# Edits to a minibinder against a thioesterase-like protein

The target was a fluoroacetyl-CoA-specific thioesterase-like domain-containing protein from Carnobacteriaceae.

Target sequence: MFNTYEKIFTVKESETAEAVGSGSVPVLSTPHMIAYMENTAMDLISEELNETDTSVGVLINVNHLAPTAVNKVVSVEAKQTDKSGKEYTYEIKAYVDEKLIGKATHKRMIVDKEEFMKK

Starting binder sequence: DEDAQAVLRFIAGVKSRRIKNAYFEVSRAIREPRESGVLSDAAIDAFVEAVERLRRLLPPEIGRFIARVKVRNLTKLFPEAAKDPRLRRAAQ

Computed backbone of the complex, before any changes:
């Protein structure tokens, strides 16, 4: 089992700040950089899940450090840094050509799927 | 950098997790010295070993292209290393 996981995403026109209404410029929006980051951590924690469990994000603290144009390829690395009961903590970094474009601290909880959906 | 982007596009399309993990080990071997500001002999050896592991999993021409891009990424951060024979061999 690996403590780290990395994924690659290509910035789509639909994921820009302009397209999603979070800004006026056609570069990767902060919300979609966060989506890449959470998706990467979600895949990493999936190794810990049984059939009746899922994980849910409960905190993200992010810095968006550089703009990224449409069609650029982004590499996202998630590293588990802590585990306390069912709460997992991650440090997540996003890169373009080895340049750090964003970083985050993220927490996910393992929850029972049916119990979570009741409320 | 168009060549670095081409490498990432290639890796994104690879289905083998073993190849992807080996590629990301090379990337981490660049990021660690960047963060510390020091390119030690141990860091060069770790980078070369990661490149060699990746190249064993790929067709030779593709492995060489990726190695050249990654050596360039490292030497842009540490220009004095451009003449290191270990790095020159890793890119051949």
């Amino acid at each position: 089992m690996f403590n780290t996981y990395e994924k690659i995403f290509t910035v789509k026109e639909s994921e820009t700040a302009e397209a999603v209404g979070s800004g006026s410029v056609p570069v990767l929006s902060t919300p979609h950089m966060i989506a890449y980051m959470e998706n990467t951590a979600m895949d990493l924690i999936s190794e810990e899940l049984n059939e009746t469990d899922t994980s849910v994000g409960v905190l993200i603290n992010v810095n968006h450090l550089a703009p990224t144009a449409v069609n650029k390829v982004v590499s996202v690395e998630a590293k588990q840094t802590d585990k306390s009961g069912k709460e997992y903590t991650y440090e997540i970094k996003a890169y373009v050509d080895e340049k750090l474009i964003g970083k985050a601290t993220h927490k996910r909880m393992i929850v029972d799927k049916e119990e979570f959906m009741k409320k | 950098d168009e060549d670095a982007q081409a490498v990432l596009r290639f890796i994104a399309g690879v289905k083998s997790r073993r190849i992807k993990n080996a590629y990301f080990e090379v990337s981490r071997a660049i990021r660690e010295p960047r963060e510390s500001g020091v390119l030690s002999d141990a860091a060069i050896d770790a980078f070369v070993e990661a490149v060699e592991r990746l190249r064993r999993l790929l067709p030779p021409e593709i492995g060489r292209f990726i190695a050249r891009v990654k050596v360039r990424n490292l030497t842009k951060l540490f220009p004095e290393a451009a003449k290191d024979p270990r790095l020159r061999r890793a890119a051949q």

All structures and all changes in binding described here were computed, and none was measured.

## Round 1: N73H

Asn73, in helix 4 of the binder, only grazed the target's Glu98 before it was changed to histidine. The predicted effect was positive, and the edited design became the running best. His73 rested against Asp97 and Glu98 in a loop of the target, which suggested that its larger polar ring reached this acidic patch more easily than the amide had.

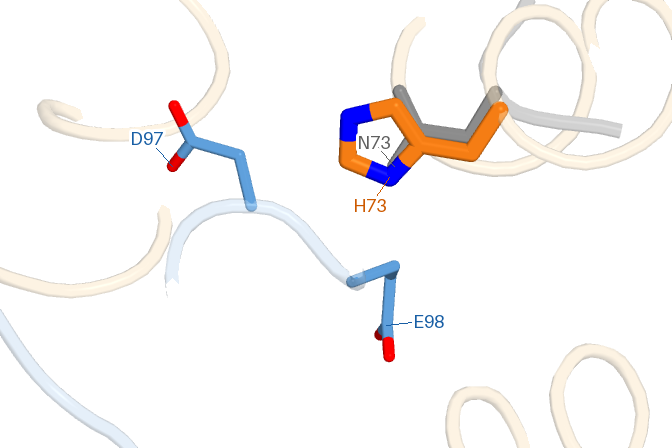
The N73H edit beside target Asp97 and Glu98, with the old side chain in gray, the new one in orange and the target's residues in blue. Here and below, any dashes link polar atoms that lie close in one sampled model; the text follows the consensus of the predictions, so the two can differ.

## Round 2: A4L

Leucine replaced Ala4, which lay against target Asp97 from helix 1 of the binder. The computed effect was essentially neutral, and the edit was not kept. Leu4 met the same aspartate, apparently gaining little from its added bulk. Elsewhere, binder Arg34 reached target Lys99, and binder His73 lost its contact with Asp97.

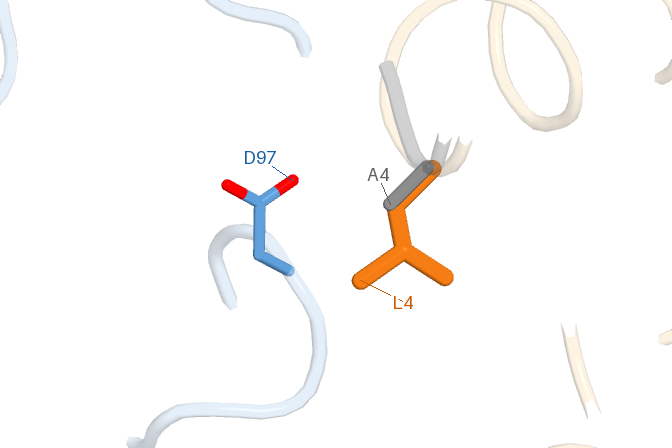
The A4L edit next to target Asp97.

## Round 3: K70H

Binder Lys70, which formed a salt bridge from helix 4 to target Glu98, was changed to histidine. The calculation strongly disfavored this edit. His70 held no lasting contact with the target, and a new contact between binder Arg34 and Glu98 did not compensate. Being shorter and mostly uncharged, histidine probably lacked both the reach and the charge for the pairing.

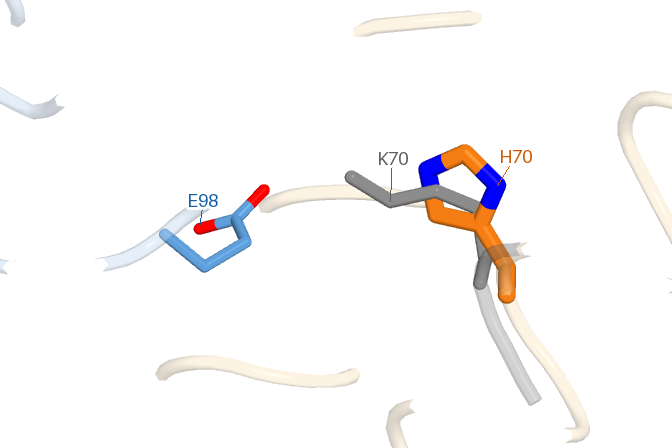
The K70H edit with target Glu98.

## Round 4: F24N

Phe24, in binder helix 2, lay across Glu6 and Ile8 on a strand of the target. Its replacement by asparagine was computed to be highly unfavorable. The binder could no longer be placed reliably on the target, so no new contacts could be assigned. A small polar amide was presumably a poor substitute for a ring that had covered nonpolar surface.

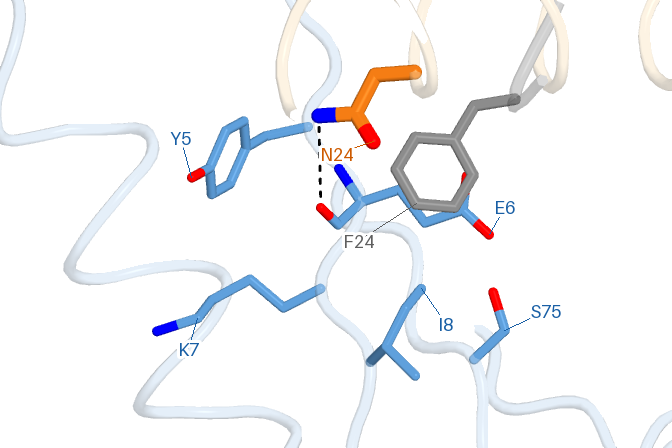
The F24N edit among target Tyr5, Glu6, Lys7, Ile8 and Ser75.

## Round 5: R28K

Lysine took the place of binder Arg28, a helix 2 residue salt-bridged to target Glu77. The predicted effect was strongly negative. Lys28 kept the charge but found no stable partner, and binder Arg31 also lost its bridge to Glu77. The site seemed to need arginine's length and broad guanidinium group. Binder His73 left target Asp97 too, but that had happened without penalty in round 2 and explained little here or in other rounds.

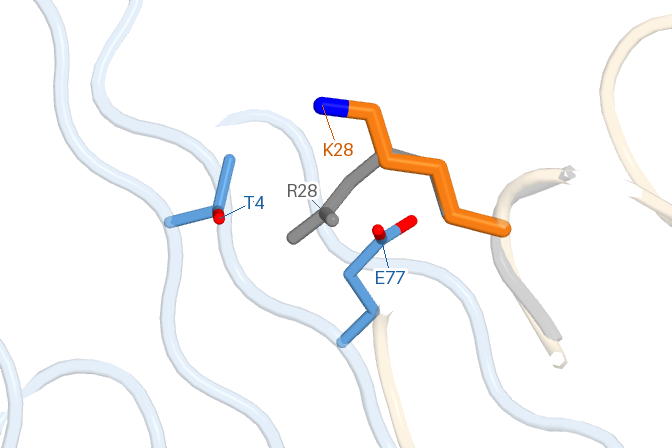
The R28K edit near target Thr4 and Glu77.

## Round 6: E35Y

Glu35 of binder helix 2, paired with target Lys93 in a salt bridge, was exchanged for tyrosine. Against the running best, the change was heavily disfavored by the calculation. Tyr35 did not settle on any target residue. The likeliest cost was the charge pair, which a neutral ring could not reproduce.

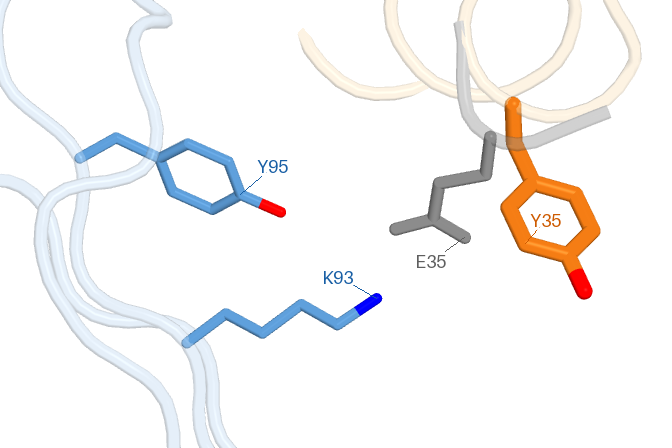
The E35Y edit with target Lys93 and Tyr95.

## Round 7: R34E

This edit reversed the charge of binder Arg34, which donated a hydrogen bond from helix 2 to the backbone of target Glu98. It was computed to be unfavorable. Glu34 made no persistent contact, probably because a carboxylate could not donate that bond and was ill suited to the acidic loop nearby.

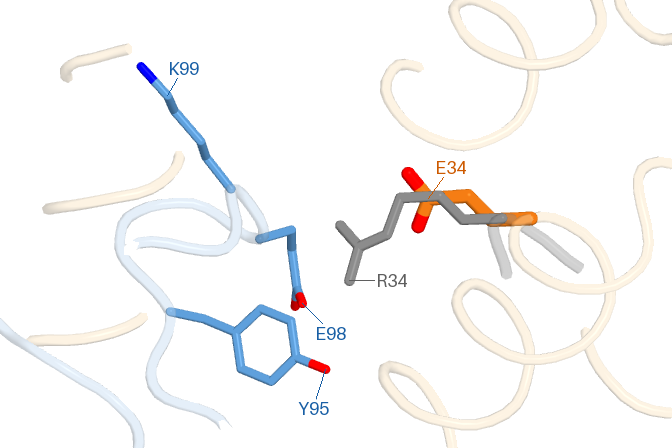
The R34E edit alongside target Tyr95, Glu98 and Lys99.

## Round 8: D1K

Asp1, in the loop at the binder's N-terminus, just brushed target Asp97 and was replaced by lysine. The predicted effect was large and negative. Lys1 stayed in equally faint contact, forming no salt bridge despite its complementary charge. The contacts did not explain the size of the loss.

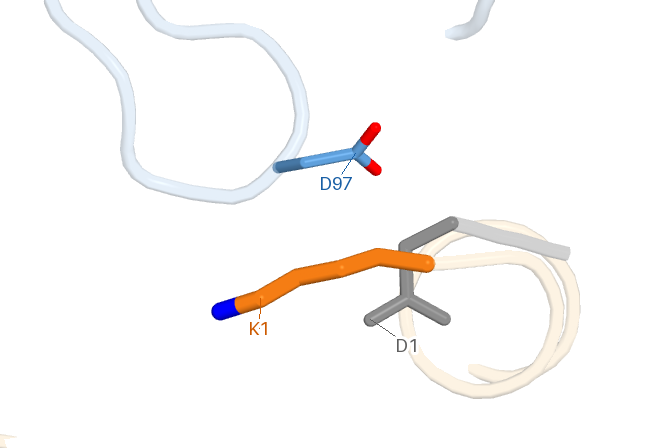
The D1K edit near target Asp97.

## Round 9: D1Y and R17M

Binder Asp1, at the fringe of target Asp97, became tyrosine, while binder Arg17 became methionine. From helix 2, the arginine had leaned on target Tyr5 and hydrogen-bonded to the backbone of target Glu6. The calculation strongly disfavored the pair. Tyr1 hardly reached Asp97, and Met17 lost the hydrogen bond and only skimmed Tyr5. That loss was a plausible cause, but position 1 had already proved sensitive, so the blame could not be divided.

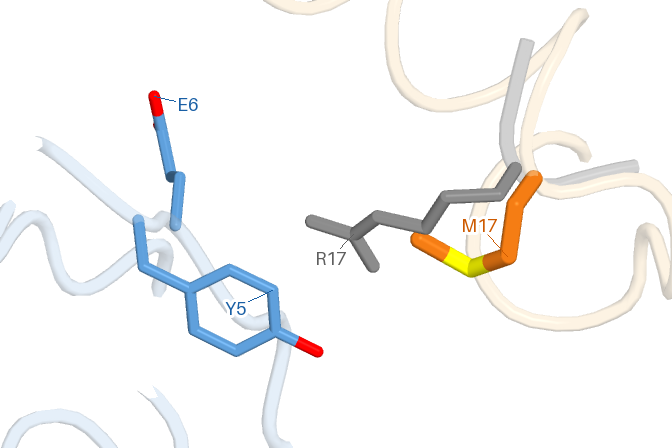
The R17M edit beside target Tyr5 and Glu6.

## Round 10: R31P

Proline was introduced at binder Arg31, which bridged from helix 2 to the target's Glu6, Glu77 and Glu98 and lay against its Tyr95. The edit was computed to be very unfavorable, and no dependable binding arrangement emerged. Proline removed the positive charge amid this acidic cluster and may also have distorted the helix.

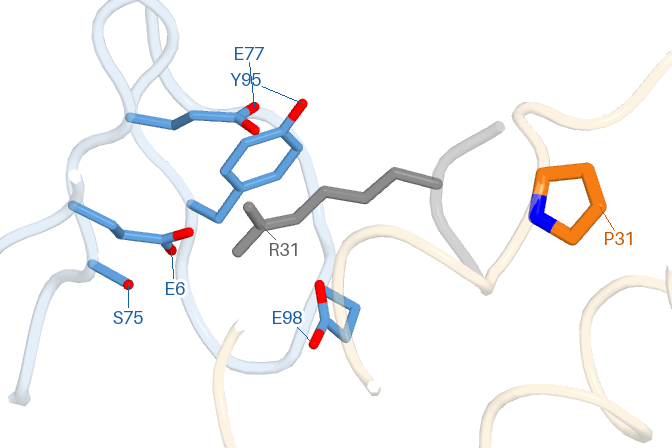
The R31P variant laid onto the earlier design's pose, with target Glu6, Ser75, Glu77, Tyr95 and Glu98.

## Round 11: F24M

Binder Phe24, which covered target Glu6 and Ile8, was this time changed to methionine. The predicted effect was sharply negative, and the binder's position on the target became uncertain. Since methionine is also nonpolar, hydrophobicity alone appeared insufficient. The flat, rigid shape of the ring probably mattered as well.

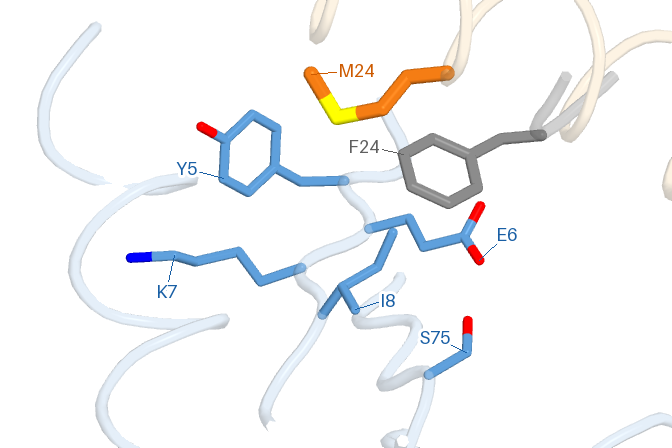
The F24M edit with target Tyr5, Glu6, Lys7, Ile8 and Ser75.

## Round 12: Q5V and K70V

Valine replaced both Gln5 and Lys70 of the binder. Gln5, in helix 1, had touched target Lys72, Val73 and Asp97, hydrogen-bonding to Asp97 and the Val73 backbone, while Lys70 had bridged to target Glu98. Together the edits were heavily disfavored by the calculation, which gave no trustworthy model of the complex. Valine could supply none of these polar interactions. Because losing Lys70 had been very costly in round 3, the share due to Q5V remained unknown.

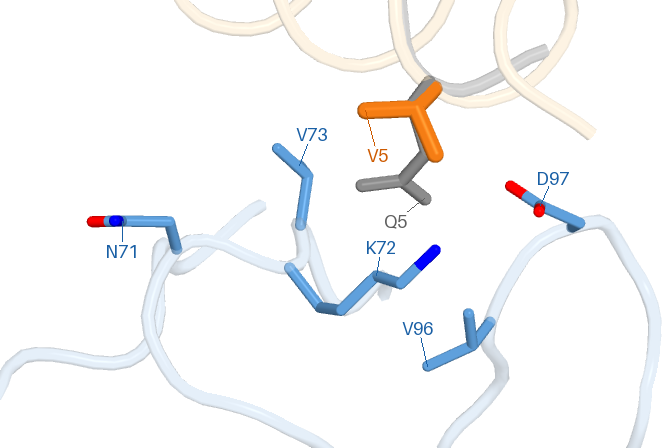
The Q5V edit, with the variant laid onto the earlier design's pose, near target Asn71, Lys72, Val73, Val96 and Asp97.

## Round 13: R31V

Binder Arg31, the partner of target Glu6, Glu77, Tyr95 and Glu98, was changed to valine. A strongly negative effect was predicted, and the binder again lacked a well-defined placement. Valine disrupts helices less than proline does, so the shared result pointed to the loss of arginine's charge and reach as the common cause.

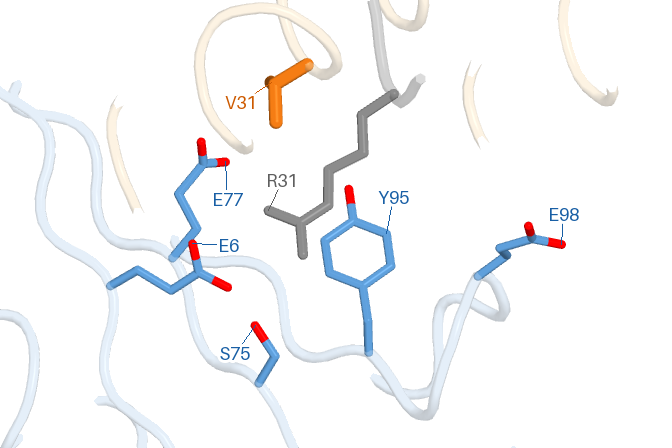
The R31V edit among target Glu6, Ser75, Glu77, Tyr95 and Glu98.

## Round 14: A4V and T75R

Binder Ala4, resting on target Asp97, became valine, and binder Thr75, a helix 4 residue with no regular target contact, became arginine. The combination was computed to be highly favorable, and both edits joined N73H in the running best.

Val4 still lay against Asp97, and Arg75 did not engage the target steadily. The contact changes lay elsewhere: binder Ser27, Ile30 and Arg31 now pressed against target Glu98. Meanwhile Arg31 lost its salt bridge to that residue, binder Arg34 lost its bond to the Glu98 backbone, and binder His73 no longer rested on Asp97. Helix 2 may have fitted more closely around the loop, but the contacts did not show why, and neither edit could be credited alone.

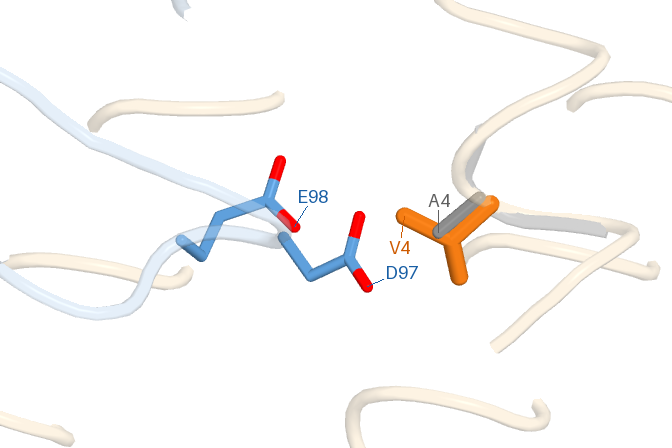
The A4V edit beside target Asp97 and Glu98.

## Round 15: V4I and F24D

Isoleucine replaced binder Val4, next to target Asp97, and aspartate replaced binder Phe24, over target Glu6 and Ile8. The calculation disfavored this variant by a wide margin and could not position it with confidence. F24D was the likelier cause, since it removed the ring, as in rounds 4 and 11, and put a negative charge near Glu6. The effect of V4I was not isolated.

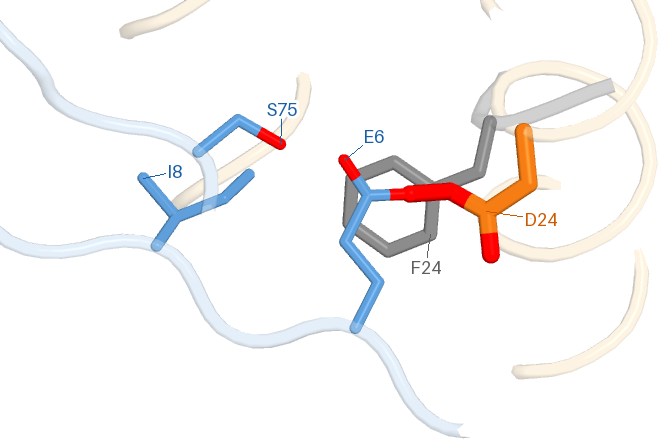
The F24D edit with target Glu6, Ile8 and Ser75.

## Round 16: L8A

Leu8 of binder helix 1, in contact with the target's Ile8 and Val73, was shortened to alanine. The edit was favored by the calculation and was carried into the running best. Ala8 retained only the Val73 contact. Binder Phe24 gained contact with target Lys7, as did binder Glu35 with target Tyr95. In exchange, the binder lost the backbone hydrogen bond from its Asp1 to target Asp97, and its Gln5 and Ala12 stopped packing against target Val73 and Ile8, respectively. The smaller side chain may have let helix 2 seat better at some expense to helix 1.

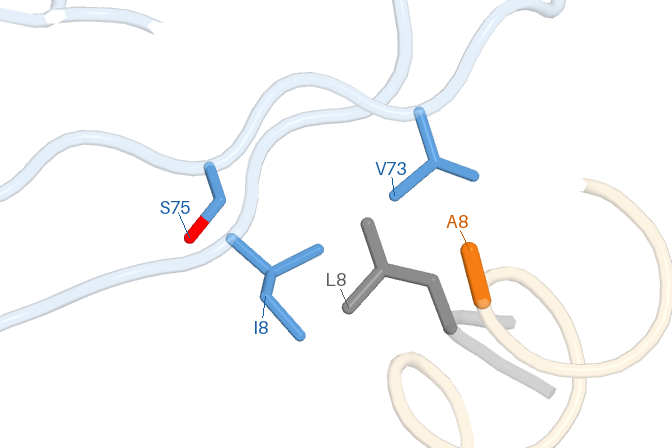
The L8A edit near target Ile8, Val73 and Ser75.

## Round 17: H73E

In the running best, binder His73 hydrogen-bonded to target Glu98 and to the backbone of target Asp97. Changing it to glutamate had a strongly negative predicted effect. Glu73 placed its carboxylate close to that of Glu98, probably trading hydrogen bonds for repulsion. Among other shifts, binder Arg31 lost its bridge to target Glu77 and gained one to Glu98, and binder Arg34 lost a bond to the Asp97 backbone.

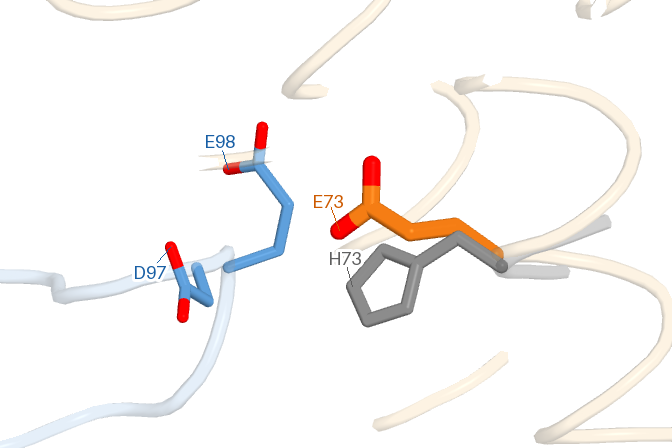
The H73E edit next to target Asp97 and Glu98.

## Round 18: S27R

Ser27 of binder helix 2, which touched and hydrogen-bonded to target Glu98, was replaced by arginine. This was computed to be very unfavorable. Arg27 itself was well connected, with salt bridges to target Glu6 and Glu98 and a hydrogen bond to target Ser75, and binder Arg31 regained its bridge to Glu98. However, binder Ile30 and Arg31 no longer packed against Glu98, and binder Glu35 lost its bridge to target Lys93. The long side chain may have crowded a closely fitted site, costing more than its charge pairs returned.

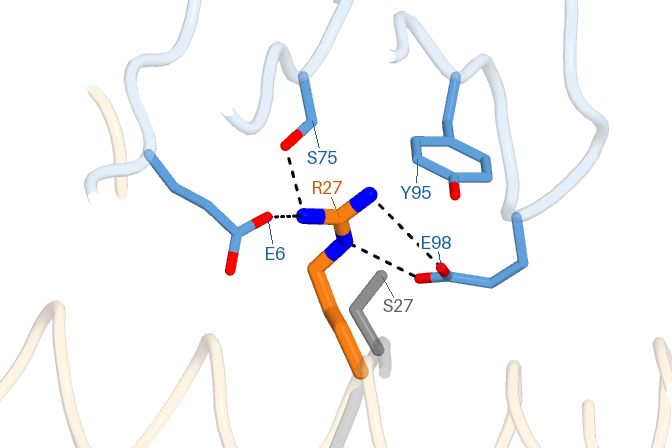
The S27R edit among target Glu6, Ser75, Tyr95 and Glu98.

## The final design and the target's preferences

The best design overall came from round 16 and carried A4V, L8A, N73H and T75R. The calculation strongly favored it over the starting binder and modelled its interface with confidence.

Final binder sequence: DEDVQAVARFIAGVKSRRIKNAYFEVSRAIREPRESGVLSDAAIDAFVEAVERLRRLLPPEIGRFIARVKVRHLRKLFPEAAKDPRLRRAAQ

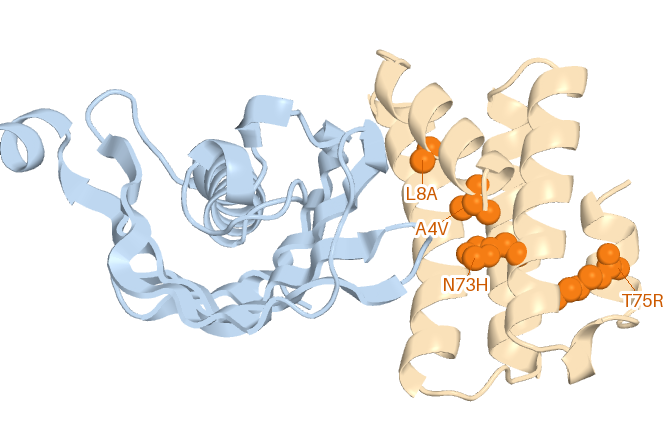
The whole final complex, with the target in pale blue, the binder in pale orange and the side chains that differ from the start as orange spheres.

The predictions favored a binder that met the target's acidic Glu6, Glu77 and Glu98 with long, precisely placed cations: arginine at binder positions 28 and 31 and lysine at 70. They also favored binder Phe24 over target Glu6 and Ile8, binder Glu35 opposite target Lys93, and hydrogen-bond donors, binder Arg34 and His73, beside the target's Asp97–Glu98 loop. Small side chains were preferred at binder positions 8 and 27. The binder's Val4 and Arg75 were supported only as a pair, its Gln5 and Arg17 made polar contacts that were never tested alone, and its Asp1 was preferred for reasons the contacts left unclear.

The predictions argued against removing the ring at binder position 24, shortening or neutralizing the salt-bridging residues, and placing acids at positions 34 or 73. Positive charge alone was not enough, since lysine at 1 or 28 and arginine at 27 were all strongly disfavored. On this acidic surface, the calculation appeared to reward complementary charge only where the side chain also fitted.